How can a small helical protein cover a surface of strands and loops where oily, polar and charged groups lie side by side? Burying the oily ones is generally favorable, but each polar group that loses water needs a new partner. Rat beta-microseminoprotein poses this problem to a 65-residue minibinder. The structures and effects on binding described here all come from computation, not experiment.

Target sequence: ACSIQRLKRLPNEKSDECTDVDGGKHVLNTYWQKNCEWCFCEKTAITCCTKTLIPVSYDKKRCQRQFHSENCTYSVVERTNPGKTCPVNGWTI

Starting binder, the initial running best: SKEKKREYAELEKFLKEFMKKLKRRIKKLKKNPSPENREELKELKEQYREMKEFLKQIRKLKKAA

Folding the sequences together gives this model.
Amino acid sequence: ACSIQRLKRLPNEKSDECTDVDGGKHVLNTYWQKNCEWCFCEKTAITCCTKTLIPVSYDKKRCQRQFHSENCTYSVVERTNPGKTCPVNGWTI
Amino acid sequence: SKEKKREYAELEKFLKEFMKKLKRRIKKLKKNPSPENREELKELKEQYREMKEFLKQIRKLKKAA
């Protein structure tokens, strides 16, 4: 999914940067990553979109999902044998 | 479901637009080499690769929905 943070600016106000909700400053037309999202600074808005697919359809009794923050992915593995992956029949964003 | 298909299509549209803007930035950096631009270019090329792979996954989910 994607989110939009509108930038409130006066019509005659010059700005070549965006300020995100955490106070971070970014130059116009640049990209960054934060909280497993790709973000982009435009003149009127910051747009962020998830880079993580979430598994939602799998055998929840035999398997569990694990989040890997280092690459923003989920894997689904057997609870009693975590080295063995499980089939995933459905994902969401 | 139709709702899921629309969600995937909207994300696909955004990612395509995002990737176009990113590729333009990559081209500009290639034309103006500097140590700072080479480092940014390296990061942007990796981001582009990641987005391309994610886009492939979204297209598969859209077809399956």
């Amino acid at each position: 999914a994607c989110s939009i943070q509108r930038l409130k600016r006066l019509p005659n106000e010059k700005s070549d940067e965006c300020t995100d909700v955490d106070g971070g400053k970014h130059v116009l037309n640049t990209y960054w990553q934060k909280n497993c999202e790709w973000c982009f600074c435009e003149k009127t808005a910051i747009t962020c979109c998830t880079k993580t697919l979430i598994p939602v359809s799998y055998d929840k009794k035999r398997c569990q999902r694990q989040f890997h923050s280092e690459n923003c992915t989920y894997s689904v593995v057997e609870r009693t044998n975590p080295g063995k992956t499980c089939p995933v029949n459905g994902w969401t964003i | 479901s139709k709702e899921k298909k629309r969600e995937y299509a909207e994300l696909e549209k955004f990612l395509k637009e995002f990737m176009k803007k990113l590729k333009r930035r990559i081209k500009k950096l290639k034309k103006n080499p500097s140590p700072e631009n080479r480092e940014e270019l390296k990061e942007l090329k990796e981001q582009y690769r990641e987005m391309k792979e994610f886009l492939k996954q979204i297209r598969k989910l859209k077809k399956a929905a």

What happens when binder Glu7, in the first helix, goes to Tyr? The starting design has no reliably modelled position on the target, so the contacts of Glu7 are unknown. The mutation ranks worse. The placement stays uncertain and offers no explanation.

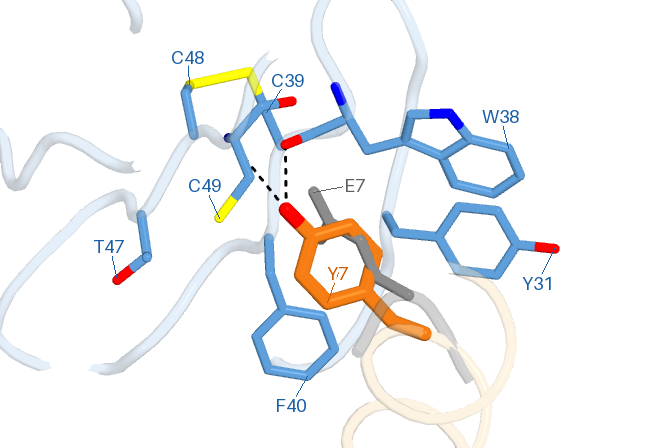
Glu7 to Tyr near target Tyr31, Trp38 and Phe40, with the old binder laid onto the new pose, the old side chain gray, the new one orange and target residues blue. Only one of the repeated predictions is pictured each time, with dashes for its possible hydrogen bonds; the description keeps to bonds found in a majority of the models.

What about Ile58 to Phe, in the second helix? Ile58 has no dependable contacts either. This trial ranks slightly worse, and the larger side chain leaves the pose unresolved.

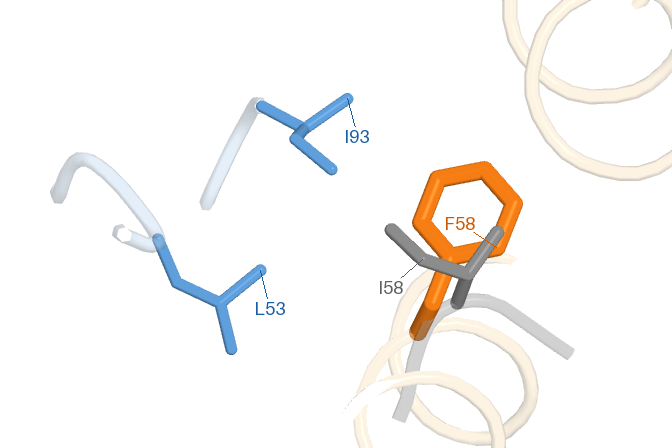
Ile58 to Phe, with target Leu53 and Ile93.

How do Phe18 to Trp and Gln57 to Ile fare together? They sit in the first and second helices, respectively, with no assignable partners. The pair is predicted to be tolerated, with about no change. The binder still does not settle, and neither mutation is kept.

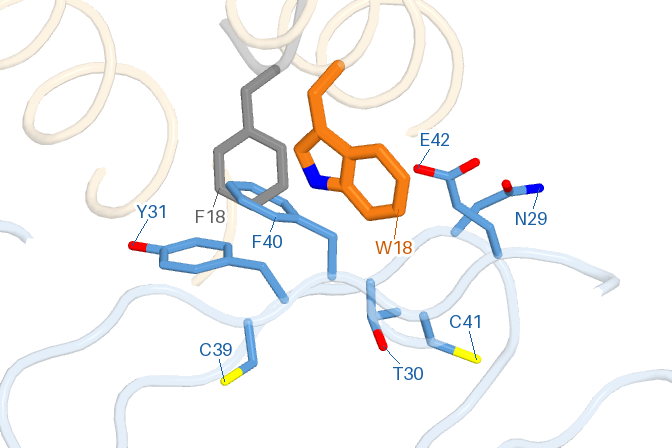
Phe18 to Trp, with target Tyr31, Phe40 and Glu42.

What does Leu15 to His do? The contacts of this first-helix leucine are likewise uncertain. The mutation is predicted to diminish binding. Losing a hydrophobic side chain may matter, but no trustworthy pose confirms it.

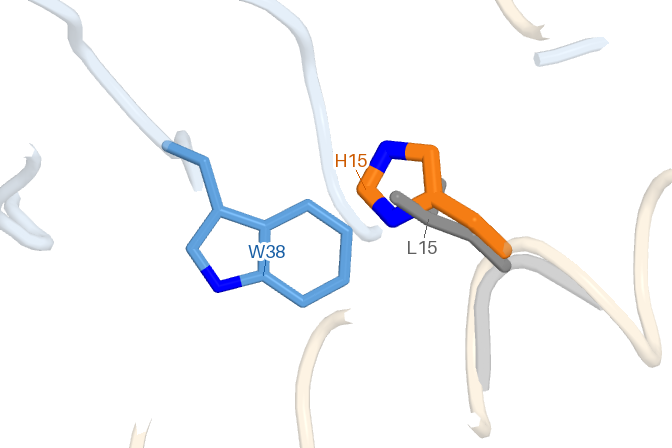
Leu15 to His near target Trp38, with the old binder laid onto the new pose.

And Leu11 to Tyr, one helical turn earlier? Leu11 has no established partner. This design ranks far better and becomes the running best. It takes a definite pose, with Tyr11 against target Ala1, Cys2, Cys49, Thr50 and Ile93 and hydrogen-bonded to the Thr50 backbone. A ring with a polar tip seems to suit this spot, where the target's two chain ends meet.

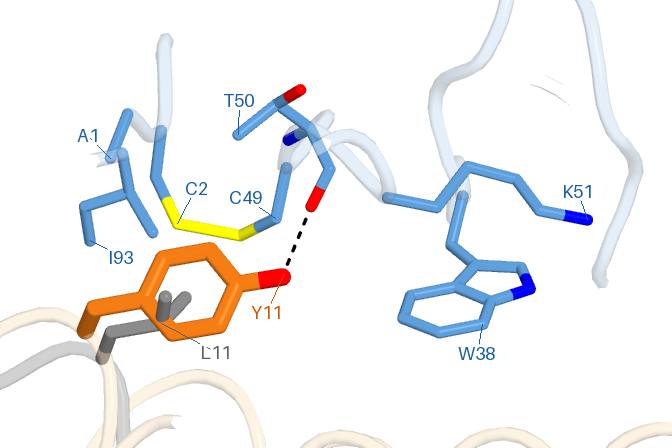
Leu11 to Tyr, with target Ala1, Cys2, Cys49, Thr50 and Ile93.

What comes of combining Tyr11 to Ala, Phe18 to Glu, Gln47 to His and Met51 to Leu? Tyr11 holds the contacts just described, and Phe18 lies on target Tyr31, Trp38, Phe40, Thr47 and Cys49. From the second helix, Gln47 hydrogen-bonds to target Gln33 and Trp38, while Met51 touches Tyr31 and Trp38. The combination is predicted to be very damaging. The defined pose disappears, plausibly because two rings are gone, though no single mutation can be blamed.

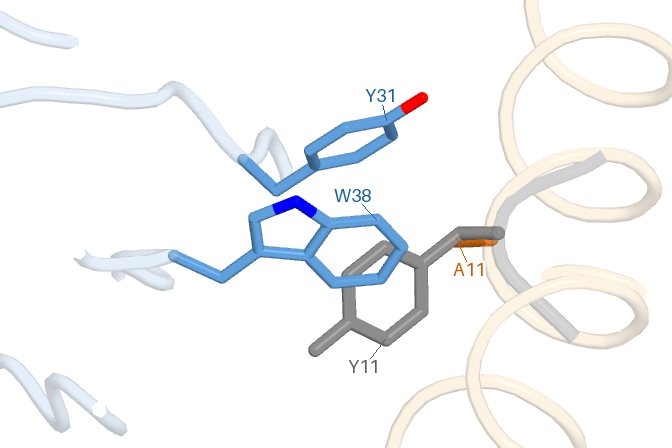
Tyr11 to Ala, with target Tyr31 and Trp38 and the old binder laid onto the new pose.

What does Phe18 to Asn do alone? Phe18 covers the aromatic patch on the target's strands. By the model, the variant is far less likely to bind. Asn18 keeps a backbone hydrogen bond to target Tyr31 and adds another bond to it, but reaches none of the other partners. A small amide apparently cannot replace the ring's broad packing.

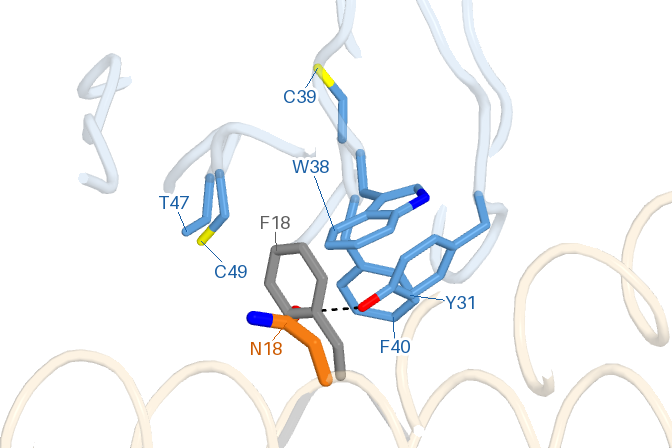
Phe18 to Asn, with target Tyr31, Trp38 and Phe40.

How about Lys21 to His with Met51 to Lys? Lys21, in the first helix, rests on target Phe40 and forms a salt bridge with Glu42; Met51 meets target Tyr31 and Trp38. The pair ranks far worse. The binder can no longer be placed reliably. A charge forced against the aromatic patch could be responsible, as could the lost salt bridge.

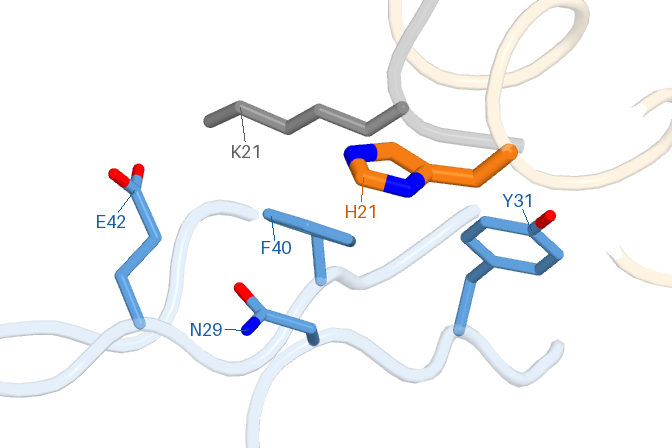
Lys21 to His, with target Phe40 and Glu42.

What follows from Tyr11 to His? The tyrosine sits between the target's chain ends and bonds to its Thr50 backbone. The mutation is predicted to boost binding slightly and is carried forward. His11 keeps those partners and adds a hydrogen bond to the target's Ala1 backbone, which may explain the small gain.

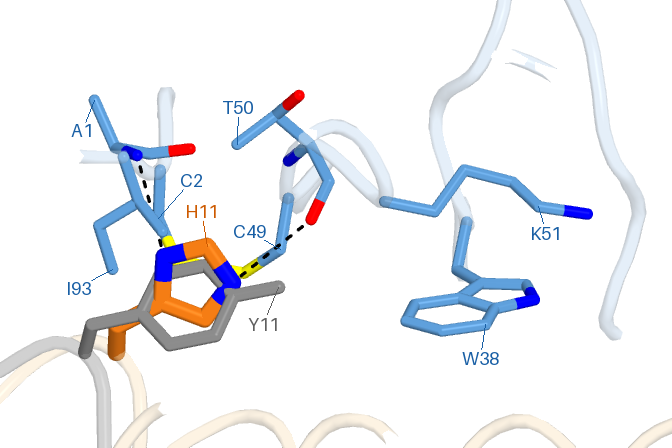
Tyr11 to His, with target Ala1, Cys2, Cys49 and Thr50.

How does His11 to Lys compare? His11 touches target Ala1, Cys2, Cys49, Thr50 and Ile93. Lysine is predicted to be harmful. It still bonds to the Thr50 backbone but loses the Ala1 bond and the packing against Cys49 and Thr50. Although new hydrogen bonds form elsewhere, a flexible chain probably fills this space less well than a ring.

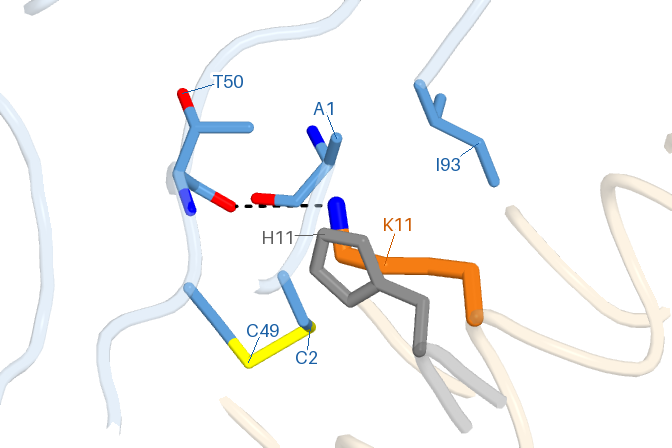
His11 to Lys, with target Ala1, Cys49, Thr50 and Ile93.

What is the effect of Lys21 to Leu with Met51 to Val? Lys21 engages target Phe40 and Glu42, and Met51 spans target Tyr31 and Trp38. The pair ranks better and joins the running best. Leu21 now meets Tyr31, Val51 touches only Trp38, and binder Phe14 spreads onto target Tyr31, Trp38 and Cys39. This hydrophobic repacking may outweigh the lost salt bridge.

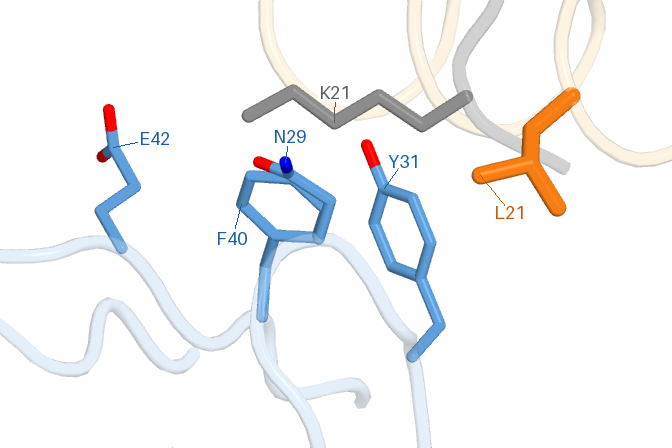
Lys21 to Leu, with target Tyr31, Phe40 and Glu42.

In this setting, what does His11 to Tyr do? His11 still lies among the target's chain ends, Cys49 and Thr50. The mutation is predicted to diminish binding greatly. Tyr11 makes the same contacts, so the local picture gives no explanation. Elsewhere, binder Phe14, Phe54 and Gln57 lose target Cys39, Thr52 and Leu53, respectively, hinting that the longer side chain disturbs this particular fit.

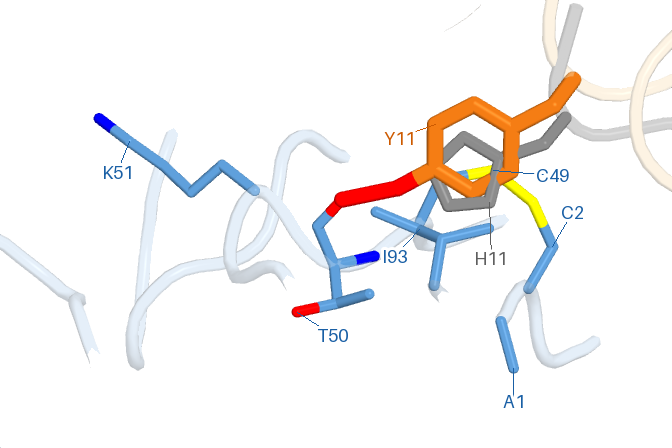
His11 to Tyr, with target Ala1, Cys2, Thr50 and Ile93.

What about Val51 to Met by itself? Val51 contacts only target Trp38. The variant ranks worse. Met51 reaches target Tyr31 again, but binder Phe18 loses its backbone hydrogen bond to that residue and its contact with Trp38. Here the compact valine seems to leave its neighbors a better fit.

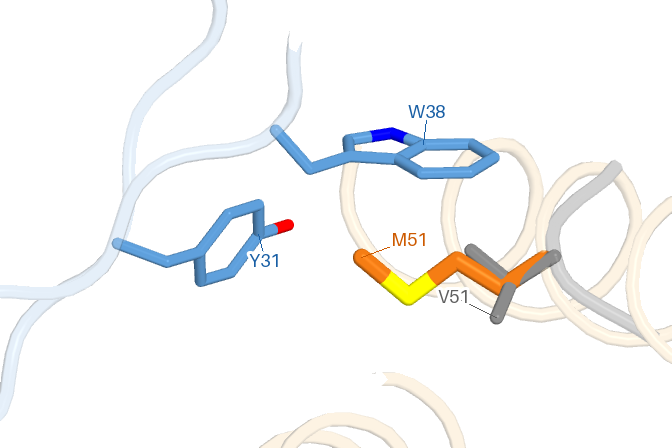
Val51 to Met, with target Tyr31 and Trp38.

How does the binder take Phe14 to Asp with Phe54 to Met? Phe14, in the first helix, covers target Tyr31, Trp38, Cys39, Phe40, Thr47 and Cys49. Phe54, in the second, covers target Trp38, Lys51, Thr52, Leu53 and Ile93. The pair is predicted to be highly damaging. No dependable pose remains, probably because so much aromatic packing goes at once, though the two effects cannot be separated.

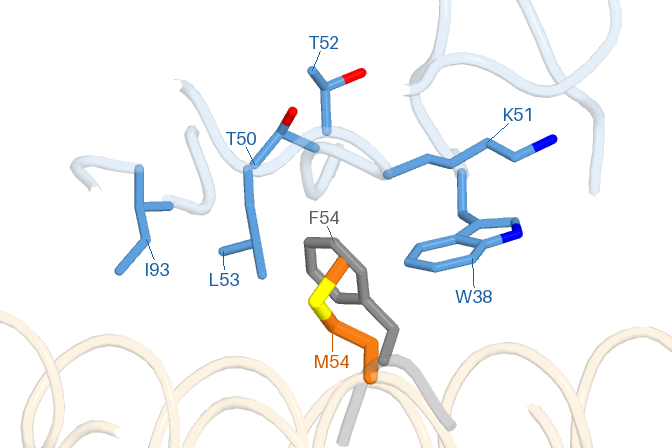
Phe54 to Met, with target Trp38, Lys51, Leu53 and Ile93.

What results from Glu7 to Ile, His11 to Tyr, Gln47 to Ala and Val51 to Met together? Glu7 has no steady partner, His11 sits at the target's chain ends, Gln47 grazes target Gln33 and Trp38, and Val51 leans on Trp38. The set is predicted to be advantageous, and all four are kept. The pose shifts: Ile7 brushes target Ile93, Tyr11 bonds to the target's Thr50 backbone, Ala47 meets target Tyr31, and Met51 spans Tyr31 and Trp38. Binder Tyr8 gains a hydrogen bond to the target's Trp91 backbone, while Phe14 leaves the aromatic patch. Two of these mutations rank worse alone, so the new seating probably changes what fits.

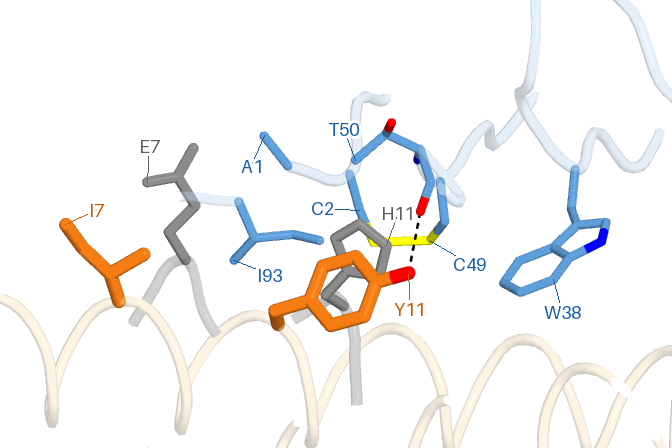
His11 to Tyr and Glu7 to Ile, with target Ala1, Cys2, Thr50 and Ile93.

What do Lys13 to Arg and Phe14 to Glu do? Lys13, in the first helix, makes no lasting contact, and Phe14 now touches only target Cys2. The pair ranks slightly better and becomes part of the running best. Arg13 also lacks a steady partner, whereas Glu14 keeps the Cys2 contact and hydrogen-bonds to its backbone. That bond may help, although neither mutation is tested alone.

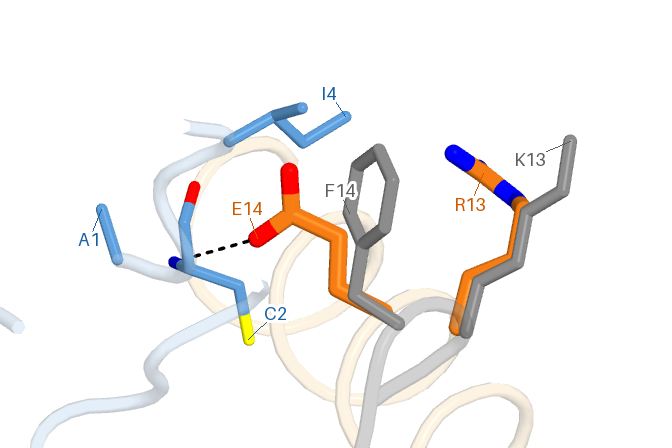
Phe14 to Glu and Lys13 to Arg, with target Ala1, Cys2 and Ile4.

And Phe18 to Met with Leu21 to His? Phe18 lies on target Trp38, Cys39, Phe40, Thr47 and Cys49, and Leu21 on target Phe40 and Glu42. The pair is predicted to be harmless but brings no gain and is not kept. Met18 retains every partner except Phe40, and His21 adds a hydrogen bond to Glu42. Binder Glu14 and Arg25 lose bonds to the target's backbone, so gains and losses may cancel.

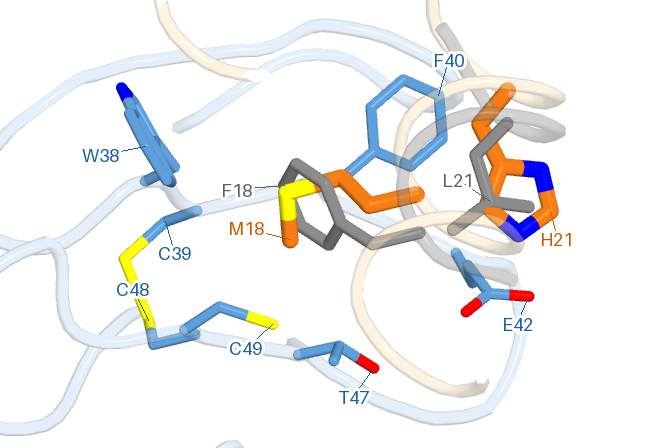
Phe18 to Met and Leu21 to His, with target Trp38, Phe40, Glu42 and Cys49.

What happens with Glu50 to Leu? This second-helix glutamate lies against target Trp38 and forms a salt bridge with target Lys51. The variant is far less likely to bind, by the model. Leu50 only skims Trp38 and cannot pair with the lysine, suggesting that glutamate supplies both reach and charge.

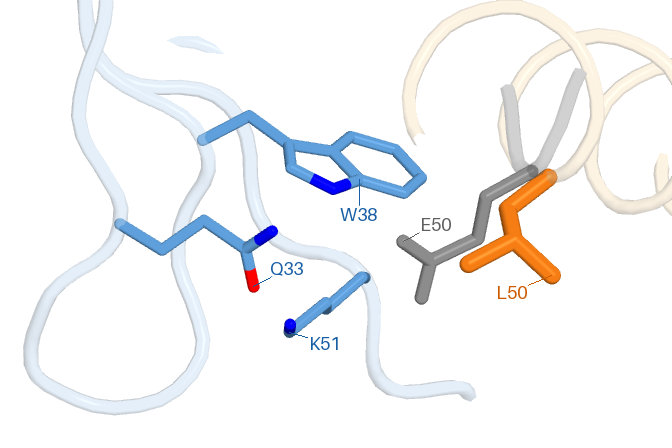
Glu50 to Leu, with target Gln33, Trp38 and Lys51.

How do Lys4 to Thr, Ile7 to Phe, Glu40 to Tyr and Met51 to Lys fare? Three of these have only glancing contacts: Lys4 with target Val56 and Trp91, Ile7 with target Thr92 and Ile93, and second-helix Glu40 with target Thr30. Met51 presses on target Trp38. The set ranks far worse, and the pose becomes uncertain. Both trials with lysine at binder position 51 end this way, which makes it a suspect without isolating it.

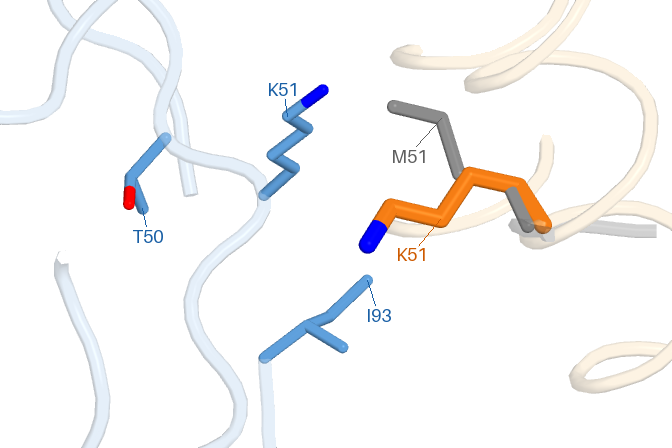
Met51 to Lys, with target Thr50, Lys51 and Ile93 and the old binder laid onto the new pose.

The best design overall is the one completed by Lys13 to Arg and Phe14 to Glu. It also differs from the start by Glu7 to Ile, Leu11 to Tyr, Lys21 to Leu and Gln47 to Ala. It ranks far better than the start and has a confidently predicted interface.

Its sequence: SKEKKRIYAEYERELKEFMKLLKRRIKKLKKNPSPENREELKELKEAYREMKEFLKQIRKLKKAA

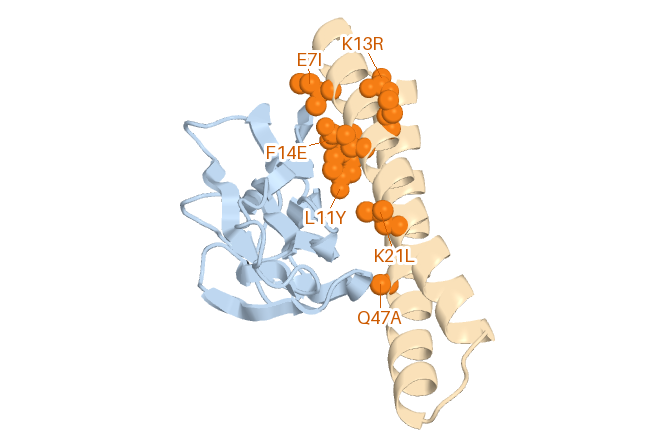
The final complex, with the target pale blue, the binder pale orange and side chains that differ from the start as orange spheres.

What, then, does this target want? The predictions favor a ring at binder position 11 that can hydrogen-bond to the target's Thr50 backbone, with the choice of Tyr or His depending on the surrounding fit. They favor a large hydrophobic side chain at position 18, either Phe or, in one paired trial, Met. Binder Leu15, Leu21, Leu22, Leu44, Ala47, Met51 and Phe54 complete a nonpolar cover over target Tyr31, Trp38 and Phe40, with Val serving better at position 51 in an earlier pose. Around that cover, binder Glu50 pairs with target Lys51, and binder Tyr8, Glu14 and Arg25 bond to the target's backbone.

The predictions argue against a small polar residue at position 18, lysine at 11 and probably at 51, trading Glu50 for leucine, and replacing rings with charged side chains where they pack broadly.